# Designing a minibinder against ribosomal protein uL13c

The target was large ribosomal subunit protein uL13c.

Target sequence: MNKTIIREGKINLGKWFIIDATDKNLGRLASETAKTLVGKYDPLYAPNVNPKNIIVIINADKIRVTGNKKFDKFYYRHSGQVGGLTIETFNELQSRLPGRILEKAVKGILPKGPLGRELFNNLKVYAGSSHPHEAQNPVALVM

Starting binder sequence: GNEKFFEFLKEKIDEYEDDIEDLGDDAEEDIEKGNFTKDSQKKYVRELDEIDEKLLDQIDDYIDQ

In silico complex, binder last:
């Protein structure tokens, strides 16, 4: 085995990427995320190697799950109701779900077994635009 | 490869959205009849959470097969 590849895996020489999930199609986003995690686009790609790529997803609450605004339909129908708790509670629960679906979709694409679990741990999904990884200076991915 | 998985996701997300619409219809009916209380709000929030978890469990079950 090339000693450089082994040292890179031990030293964590992978890159940090960031994707703004706003209005991205769920299936395309999950596929591209999984490919980047496994390192398929890297010149030194190897199928059994964790490249240590870290992917930060922001605005996961704004993923386009169905390709239309069906999630927003519920909000519009109930926006005039008395009792803001009902509307705000439904919005809050609805906003959490797209990110959880993305995580499971990526998990379903990743390899089974220990490698896949390591790669899945490199995925960081956040609702809204704020994330705690600014010091890592993640590079924006164009999709 | 992943075509069947994404067809499964689309089908279950469509079912989820139908369940949410039905829940919203029930809540709207209660409001129109004057039957919307703090207890019924708690019931609908719990039911929404259960609908969310049902979808996520269905995805996990597919992946684990």
């Amino acid at each position: 085995m090339n000693k450089t590849i082994i040292r890179e895996g031990k030293i964590n020489l992978g890159k940090w990427f960031i994707i703004d999930a706003t209005d991205k199609n769920l299936g395309r986003l999950a596929s591209e995320t999984a490919k980047t995690l496994v390192g398929k686009y890297d010149p030194l790609y190897a199928p059994n190697v964790n490249p240590k790529n870290i992917i930060v997803i922001i605005n996961a609450d704004k993923i386009r799950v169905t390709g239309n605004k069906k999630f927003d339909k519920f909000y519009y129908r109930h926006s005039g109701q008395v009792g803001g708790l009902t509307i705000e509670t439904f919005n809050e629960l609805q906003s959490r779900l797209p990110g959880r679906i993305l995580e499971k979709a990526v998990k379903g694409i990743l390899p089974k077994g220990p490698l896949g679990r390591e790669l899945f741990n490199n995925l960081k999904v956040y609702a809204g635009s704020s994330h705690p990884h600014e010091a890592q200076n993640p590079v924006a991915l164009v999709m | 490869g992943n075509e069947k998985f994404f067809e499964f996701l689309k089908e279950k997300i469509d079912e989820y959205e139908d369940d949410i619409e039905d829940l919203g219809d029930d809540a709207e009916e209660d409001i129109e009849k004057g039957n919307f209380t703090k207890d019924s709000q708690k019931k609908y929030v719990r039911e929404l959470d259960e609908i969310d978890e049902k979808l996520l469990d269905q995805i996990d079950d597919y992946i684990d097969q």

All structures and effects described here were computed by structure prediction, and no binding was measured.

## Step 1: N2M + G24Y

The binder's N2, in a loop, only grazed target I109, while G24 in helix 1 lay at the fringe of target F74, R77 and H78. The double variant was predicted to bind more weakly than the parent sequence, here the starting design. It could not be placed reliably. Tyrosine may have been too bulky for the space, but the two substitutions were not tested separately.

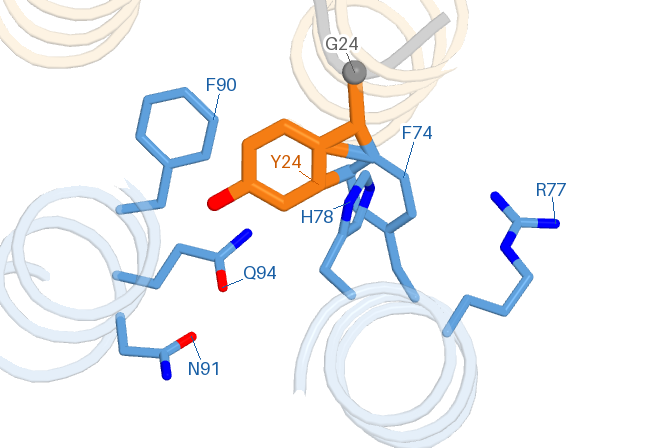
G24Y with target F74, R77, H78, F90, N91 and Q94, showing the old side chain in gray, the new one in orange and the target's residues in blue. These views use one predicted model apiece and draw its polar contacts as dashes; the text goes by what most predictions agree on, which may be fewer bonds.

## Step 2: Y16K

Y16, in the binder's first helix, rested against target F71 and L97. With lysine there, predicted binding was much weaker, and no dependable pose emerged. Replacing an aromatic ring with a charged chain probably removed the cover from these hydrophobic residues.

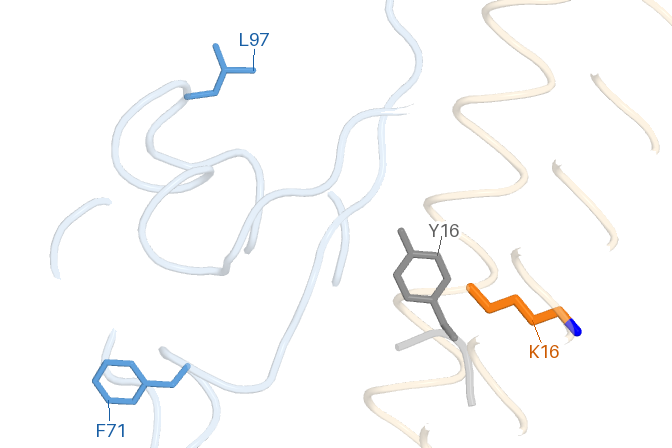
Y16K beside target F71 and L97.

## Step 3: D52Q

The binder's D52, in helix 2, lay against target L97. The variant was predicted to bind far more weakly, and its position on the target was uncertain. Glutamine is longer and uncharged, but the known contacts did not explain so large an effect.

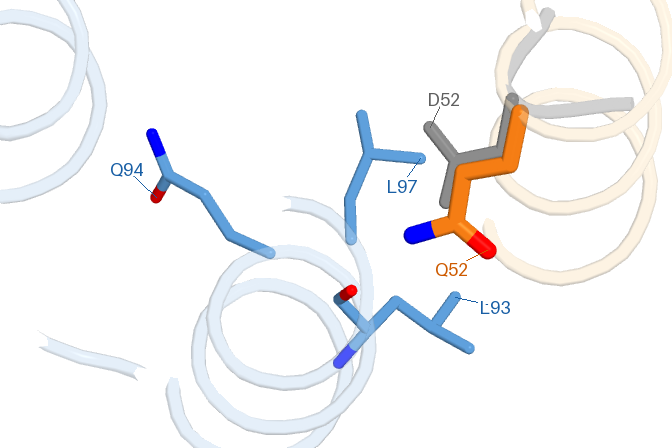
D52Q laid onto the parent's pose, with target L93, Q94 and L97.

## Step 4: L48Q

L48 of binder helix 2 nestled against target F90 and L93. Glutamine made the predicted binding much weaker and left no trustworthy pose. A polar amide likely suited this oily patch poorly, since burying it means giving up hydrogen bonds to water.

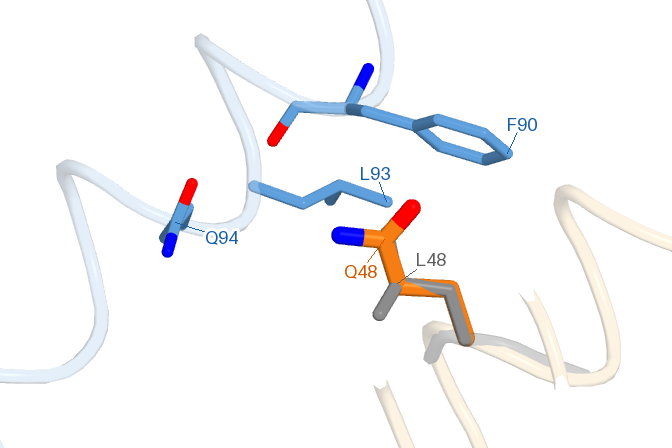
L48Q superimposed on the parent's pose, near target F90, L93 and Q94.

## Step 5: E53R

E53 in binder helix 2 formed a salt bridge with target R100. The charge reversal was predicted to leave binding about the same. R53 found no steady partner. Elsewhere, binder I20 met target F71, binder E21 paired with target K70, and binder D25 lost its bridge to target R77. The R100 bridge seemed dispensable, or its loss was offset by these shifts.

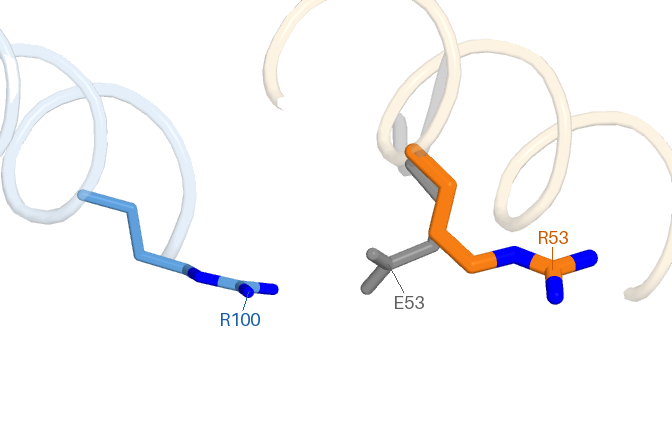
E53R next to target R100.

## Step 6: K10E

K10, in binder helix 1, had no lasting contact with the target. The glutamate variant was predicted to bind more tightly and became the parent sequence.

E10 made no steady contact either. Binder I20, E21 and L56 gained contacts with target F71, K70 and I101 respectively, although the I20 and E21 contacts had also appeared in step 5 without benefit. Extra negative charge may have suited a target face rich in lysine and arginine, but no direct contact accounted for the gain.

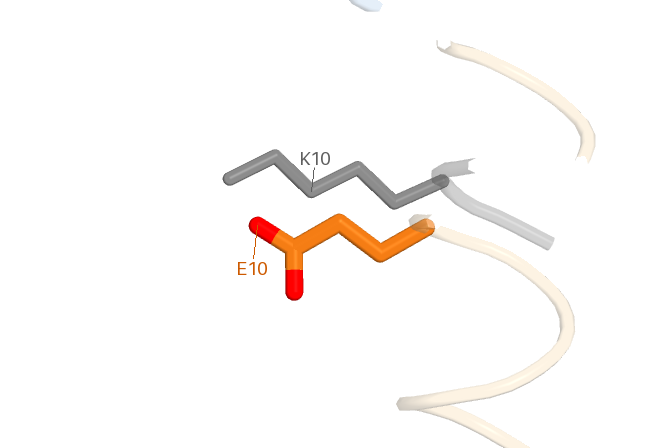
K10E, with no target residue near enough to be drawn.

## Step 7: D25E + D60E

Binder D25 in helix 1 now only brushed target R77, while D60 in helix 2 lay along target K104 and formed a salt bridge with it. Lengthening both acids gave much weaker predicted binding.

E25 had no stable partner. E60 bridged to target K104 and K107 but no longer packed against K104, and binder N2 settled against target I109. An added salt bridge was thus no guarantee of improvement, though neither substitution could be singled out as the cause.

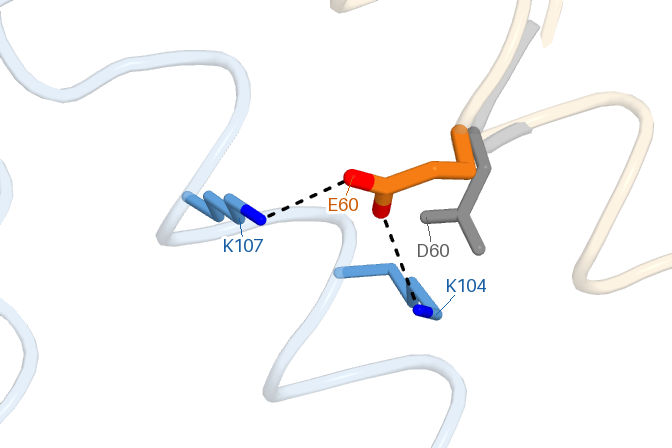
D60E with target K104 and K107.

## Step 8: L48H

In the current parent, binder L48 touched target F90, L93 and Q94. The histidine variant was predicted to bind far more weakly.

H48 kept F90 and Q94 but lost L93. On the other helix, binder E17 lost its hydrogen bond to the backbone of target G67, and both E17 and D18 parted from target K70. As with glutamine, a polar group seemed a poor match here, and the rigid ring may also have shifted the binder.

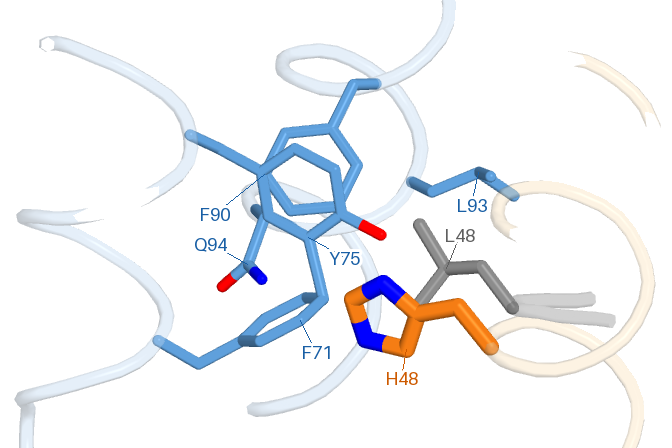
L48H among target F71, Y75, F90, L93 and Q94.

## Step 9: F6Y

F6, near the start of binder helix 1, sat against target G27 and I109. Adding a hydroxyl to its ring weakened the predicted binding sharply. Y6 retained I109 but lost G27, and distant binder Q41 stopped packing against target T86. Glycine lets a ring come close to the backbone, and that snug fit probably left no room for the hydroxyl.

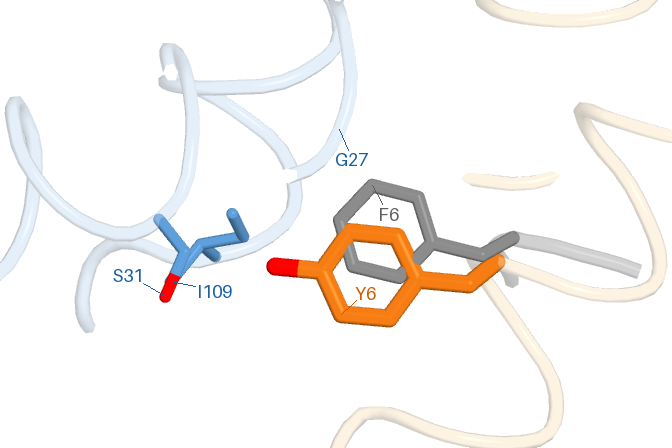
F6Y near target G27, S31 and I109.

## Step 10: G24L

Lacking a side chain, binder G24 hardly reached target F74, R77 and H78. With leucine, the binder was predicted to bind much more tightly, and this variant, which retained K10E, became the parent sequence.

L24 fitted against target K70, F71 and F74. Target K70 exchanged binder E17 and D18 for a salt bridge with D25, and binder I20 left target F71. Binder E28 gained a hydrogen bond to target H78, and binder N2 touched target I109. Leucine probably filled a hydrophobic gap, and it also favors a helix more than glycine does.

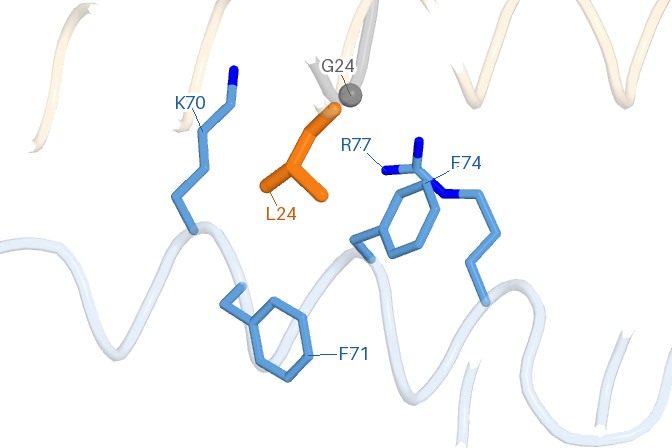
G24L with target K70, F71, F74 and R77.

## Step 11: E21P + L56F

Binder E21 in helix 1 leaned on target K70 and paired with its charge, while L56 in helix 2 sat among target L97, R100, I101 and K104. Together the substitutions gave far weaker predicted binding and no reliable placement. Proline disrupts a helix's backbone hydrogen bonds, and phenylalanine could have crowded a site that leucine already filled. Either or both might have been responsible.

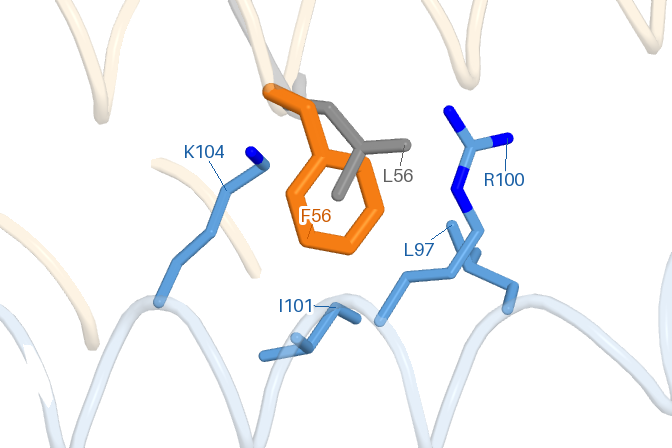
L56F laid onto the parent's pose, with target L97, R100, I101 and K104.

## Step 12: F5N + F36M

F5 in binder helix 1 covered target A105, G108 and I109, and F36, in the loop between the helices, touched target G83 and I87. This variant was predicted to bind much more weakly, with its pose left in doubt. Removing an aromatic ring from each end of the interface likely cost hydrophobic contact, although the share due to each was unknown.

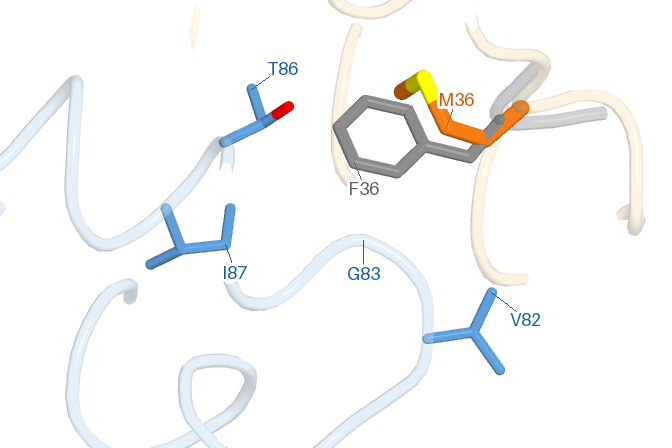
F36M overlaid on the parent's pose, beside target V82, G83, T86 and I87.

## Step 13: E21D + L48M

Binder E21 held its salt bridge with target K70, and binder L48 contacted target F90, L93 and Q94. The pair was predicted to bind more tightly and was carried into the parent sequence alongside K10E and G24L.

D21 stayed against K70 but traded the salt bridge for a hydrogen bond to target N68. M48 kept all of leucine's partners, plausibly because methionine, unlike glutamine or histidine, is nonpolar. Binder I13 also reached target T66, and binder D52 gained a hydrogen bond to target Q94. The improvement could not be credited to either substitution alone.

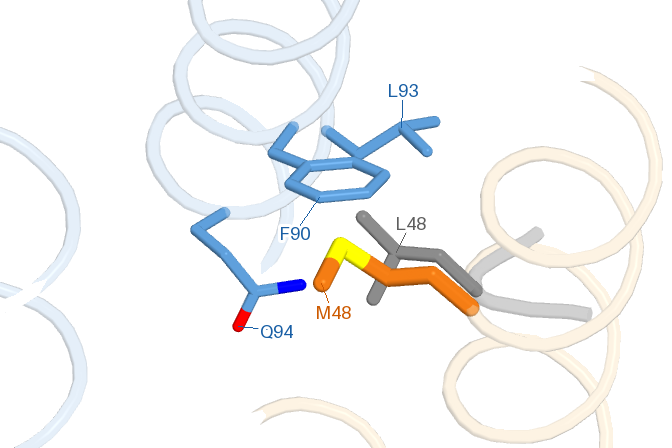
L48M against target F90, L93 and Q94.

## Step 14: L24F

Binder L24 occupied the site formed by target K70, F71 and F74. Predicted binding became much weaker with phenylalanine.

F24 kept F71 and F74 but left K70 for target F90. Binder I31 lost target F74, binder F36 moved from target G83 and I87 to T86, and binder E17 met target G67. The larger ring apparently displaced the neighboring part of the binder. Together with the tyrosine variant of step 1, this suggested a site sized for a medium aliphatic side chain.

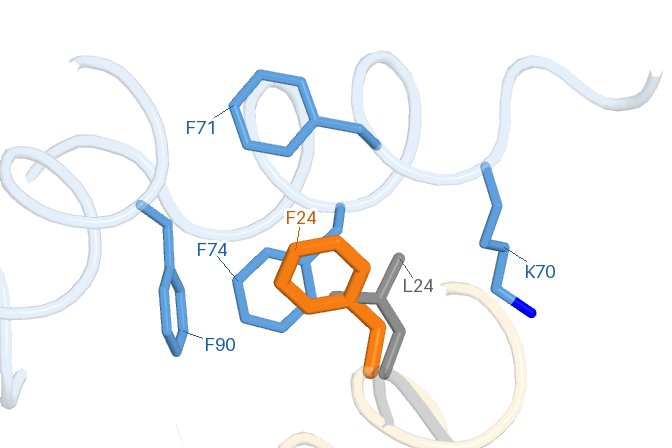
L24F with target K70, F71, F74 and F90.

## Step 15: D52Q

Binder D52 now hydrogen-bonded to target Q94 as well as touching target L97. In this parent, glutamine was predicted to bind about as tightly as aspartate, and it was not adopted.

Q52 hydrogen-bonded to the backbone of target L93 and lay against L93 and L97. Binder I13 gained target I101 as binder L56 lost it, and binder E17 swapped packing against target T66 for a hydrogen bond to N68. The same substitution had been very costly in step 3, so its effect depended on the surrounding sequence. Perhaps the improved interface could better absorb a local change.

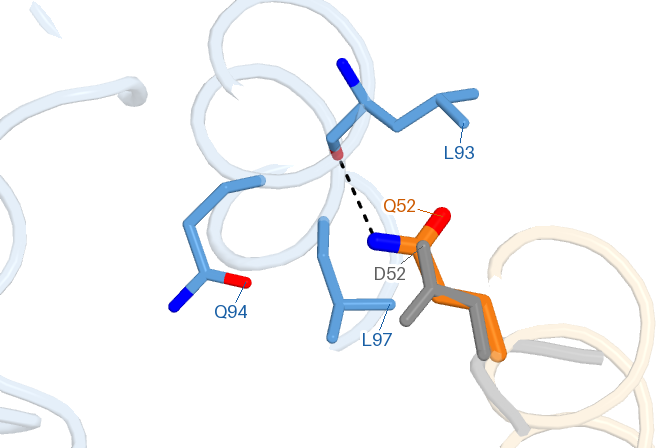
D52Q beside target L93, Q94 and L97.

## Step 16: Y44H

Y44 in binder helix 2 rested on target F90. The histidine variant was predicted to bind more weakly. H44 made no lasting contact, binder M48 and D52 lost their links to target Q94, and binder I13 left target T66. The smaller, more polar ring probably could not cover F90, which may have loosened the rest of the interface.

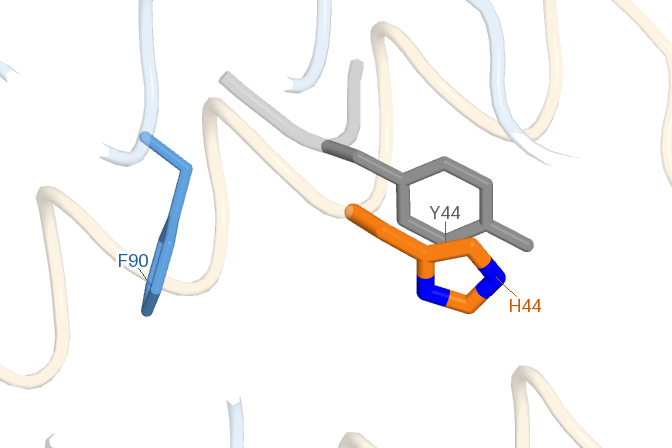
Y44H near target F90.

## Step 17: D21W

Binder D21 hydrogen-bonded to target N68 and touched target K70. Tryptophan gave far weaker predicted binding.

W21 spread across target K70, K73 and R77, but the N68 hydrogen bond was gone. Binder L24 and D25 both lost K70, and binder A27 lost target F74. New contacts from binder L24 to target F90 and binder D49 to target R96 did not compensate. The bulky, uncharged ring likely disturbed the arrangement around K70, where an acid seemed better suited.

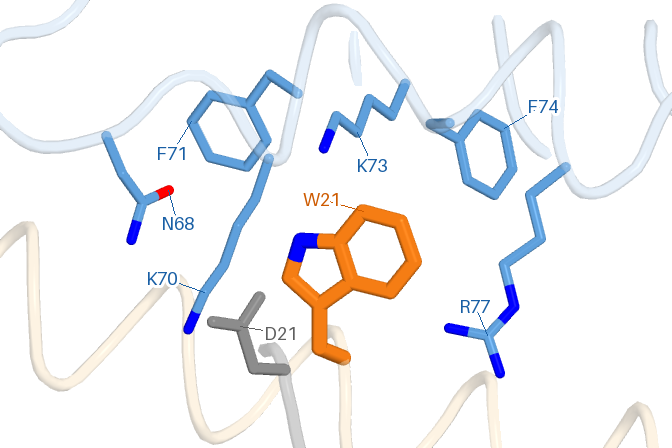
D21W among target N68, K70, F71, K73, F74 and R77.

## The resulting design

The best design came from step 13 and carried K10E + E21D + G24L + L48M. It had a confidently modelled interface and was predicted to bind much more tightly than the starting design.

Final binder sequence: GNEKFFEFLEEKIDEYEDDIDDLLDDAEEDIEKGNFTKDSQKKYVREMDEIDEKLLDQIDDYIDQ

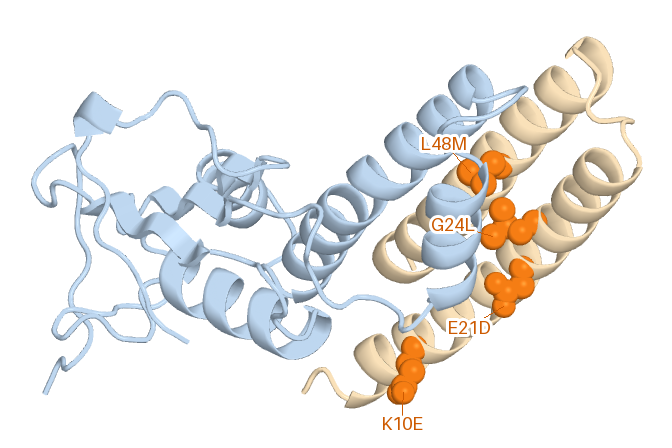
The whole final complex, with the target in pale blue, the binder in pale orange and the side chains that differ from the start as orange spheres.

## What this target wants from a binder

The predictions favored closely fitted hydrophobic side chains on both binder helices. Leucine at binder position 24, against target K70, F71 and F74, gave the largest gain. Position 48 suited leucine or methionine against target F90 and L93. Tyrosine was preferred to lysine at 16, by target L97, and to histidine at 44, by target F90. Position 6 favored phenylalanine against target G27 and I109. Binder F5, F36 and L56 also looked worth keeping, though they were changed only in pairs.

Around this core, the modelled complex placed acids against the target's basic and polar residues: binder D21 at N68 and K70, D25 at K70, E28 at R77 and H78, and D60 at K104. Glutamate was also favored at binder position 10, despite making no steady contact. Position 53 tolerated charge reversal, while position 52 accepted glutamine only in the later background.

The predictions argued against polar side chains at binder position 48, a ring hydroxyl at 6, aromatic bulk at 21 or 24, and lengthening the acids at 25 and 60 together. New contacts were often outweighed when a substitution disturbed its neighbors' fit.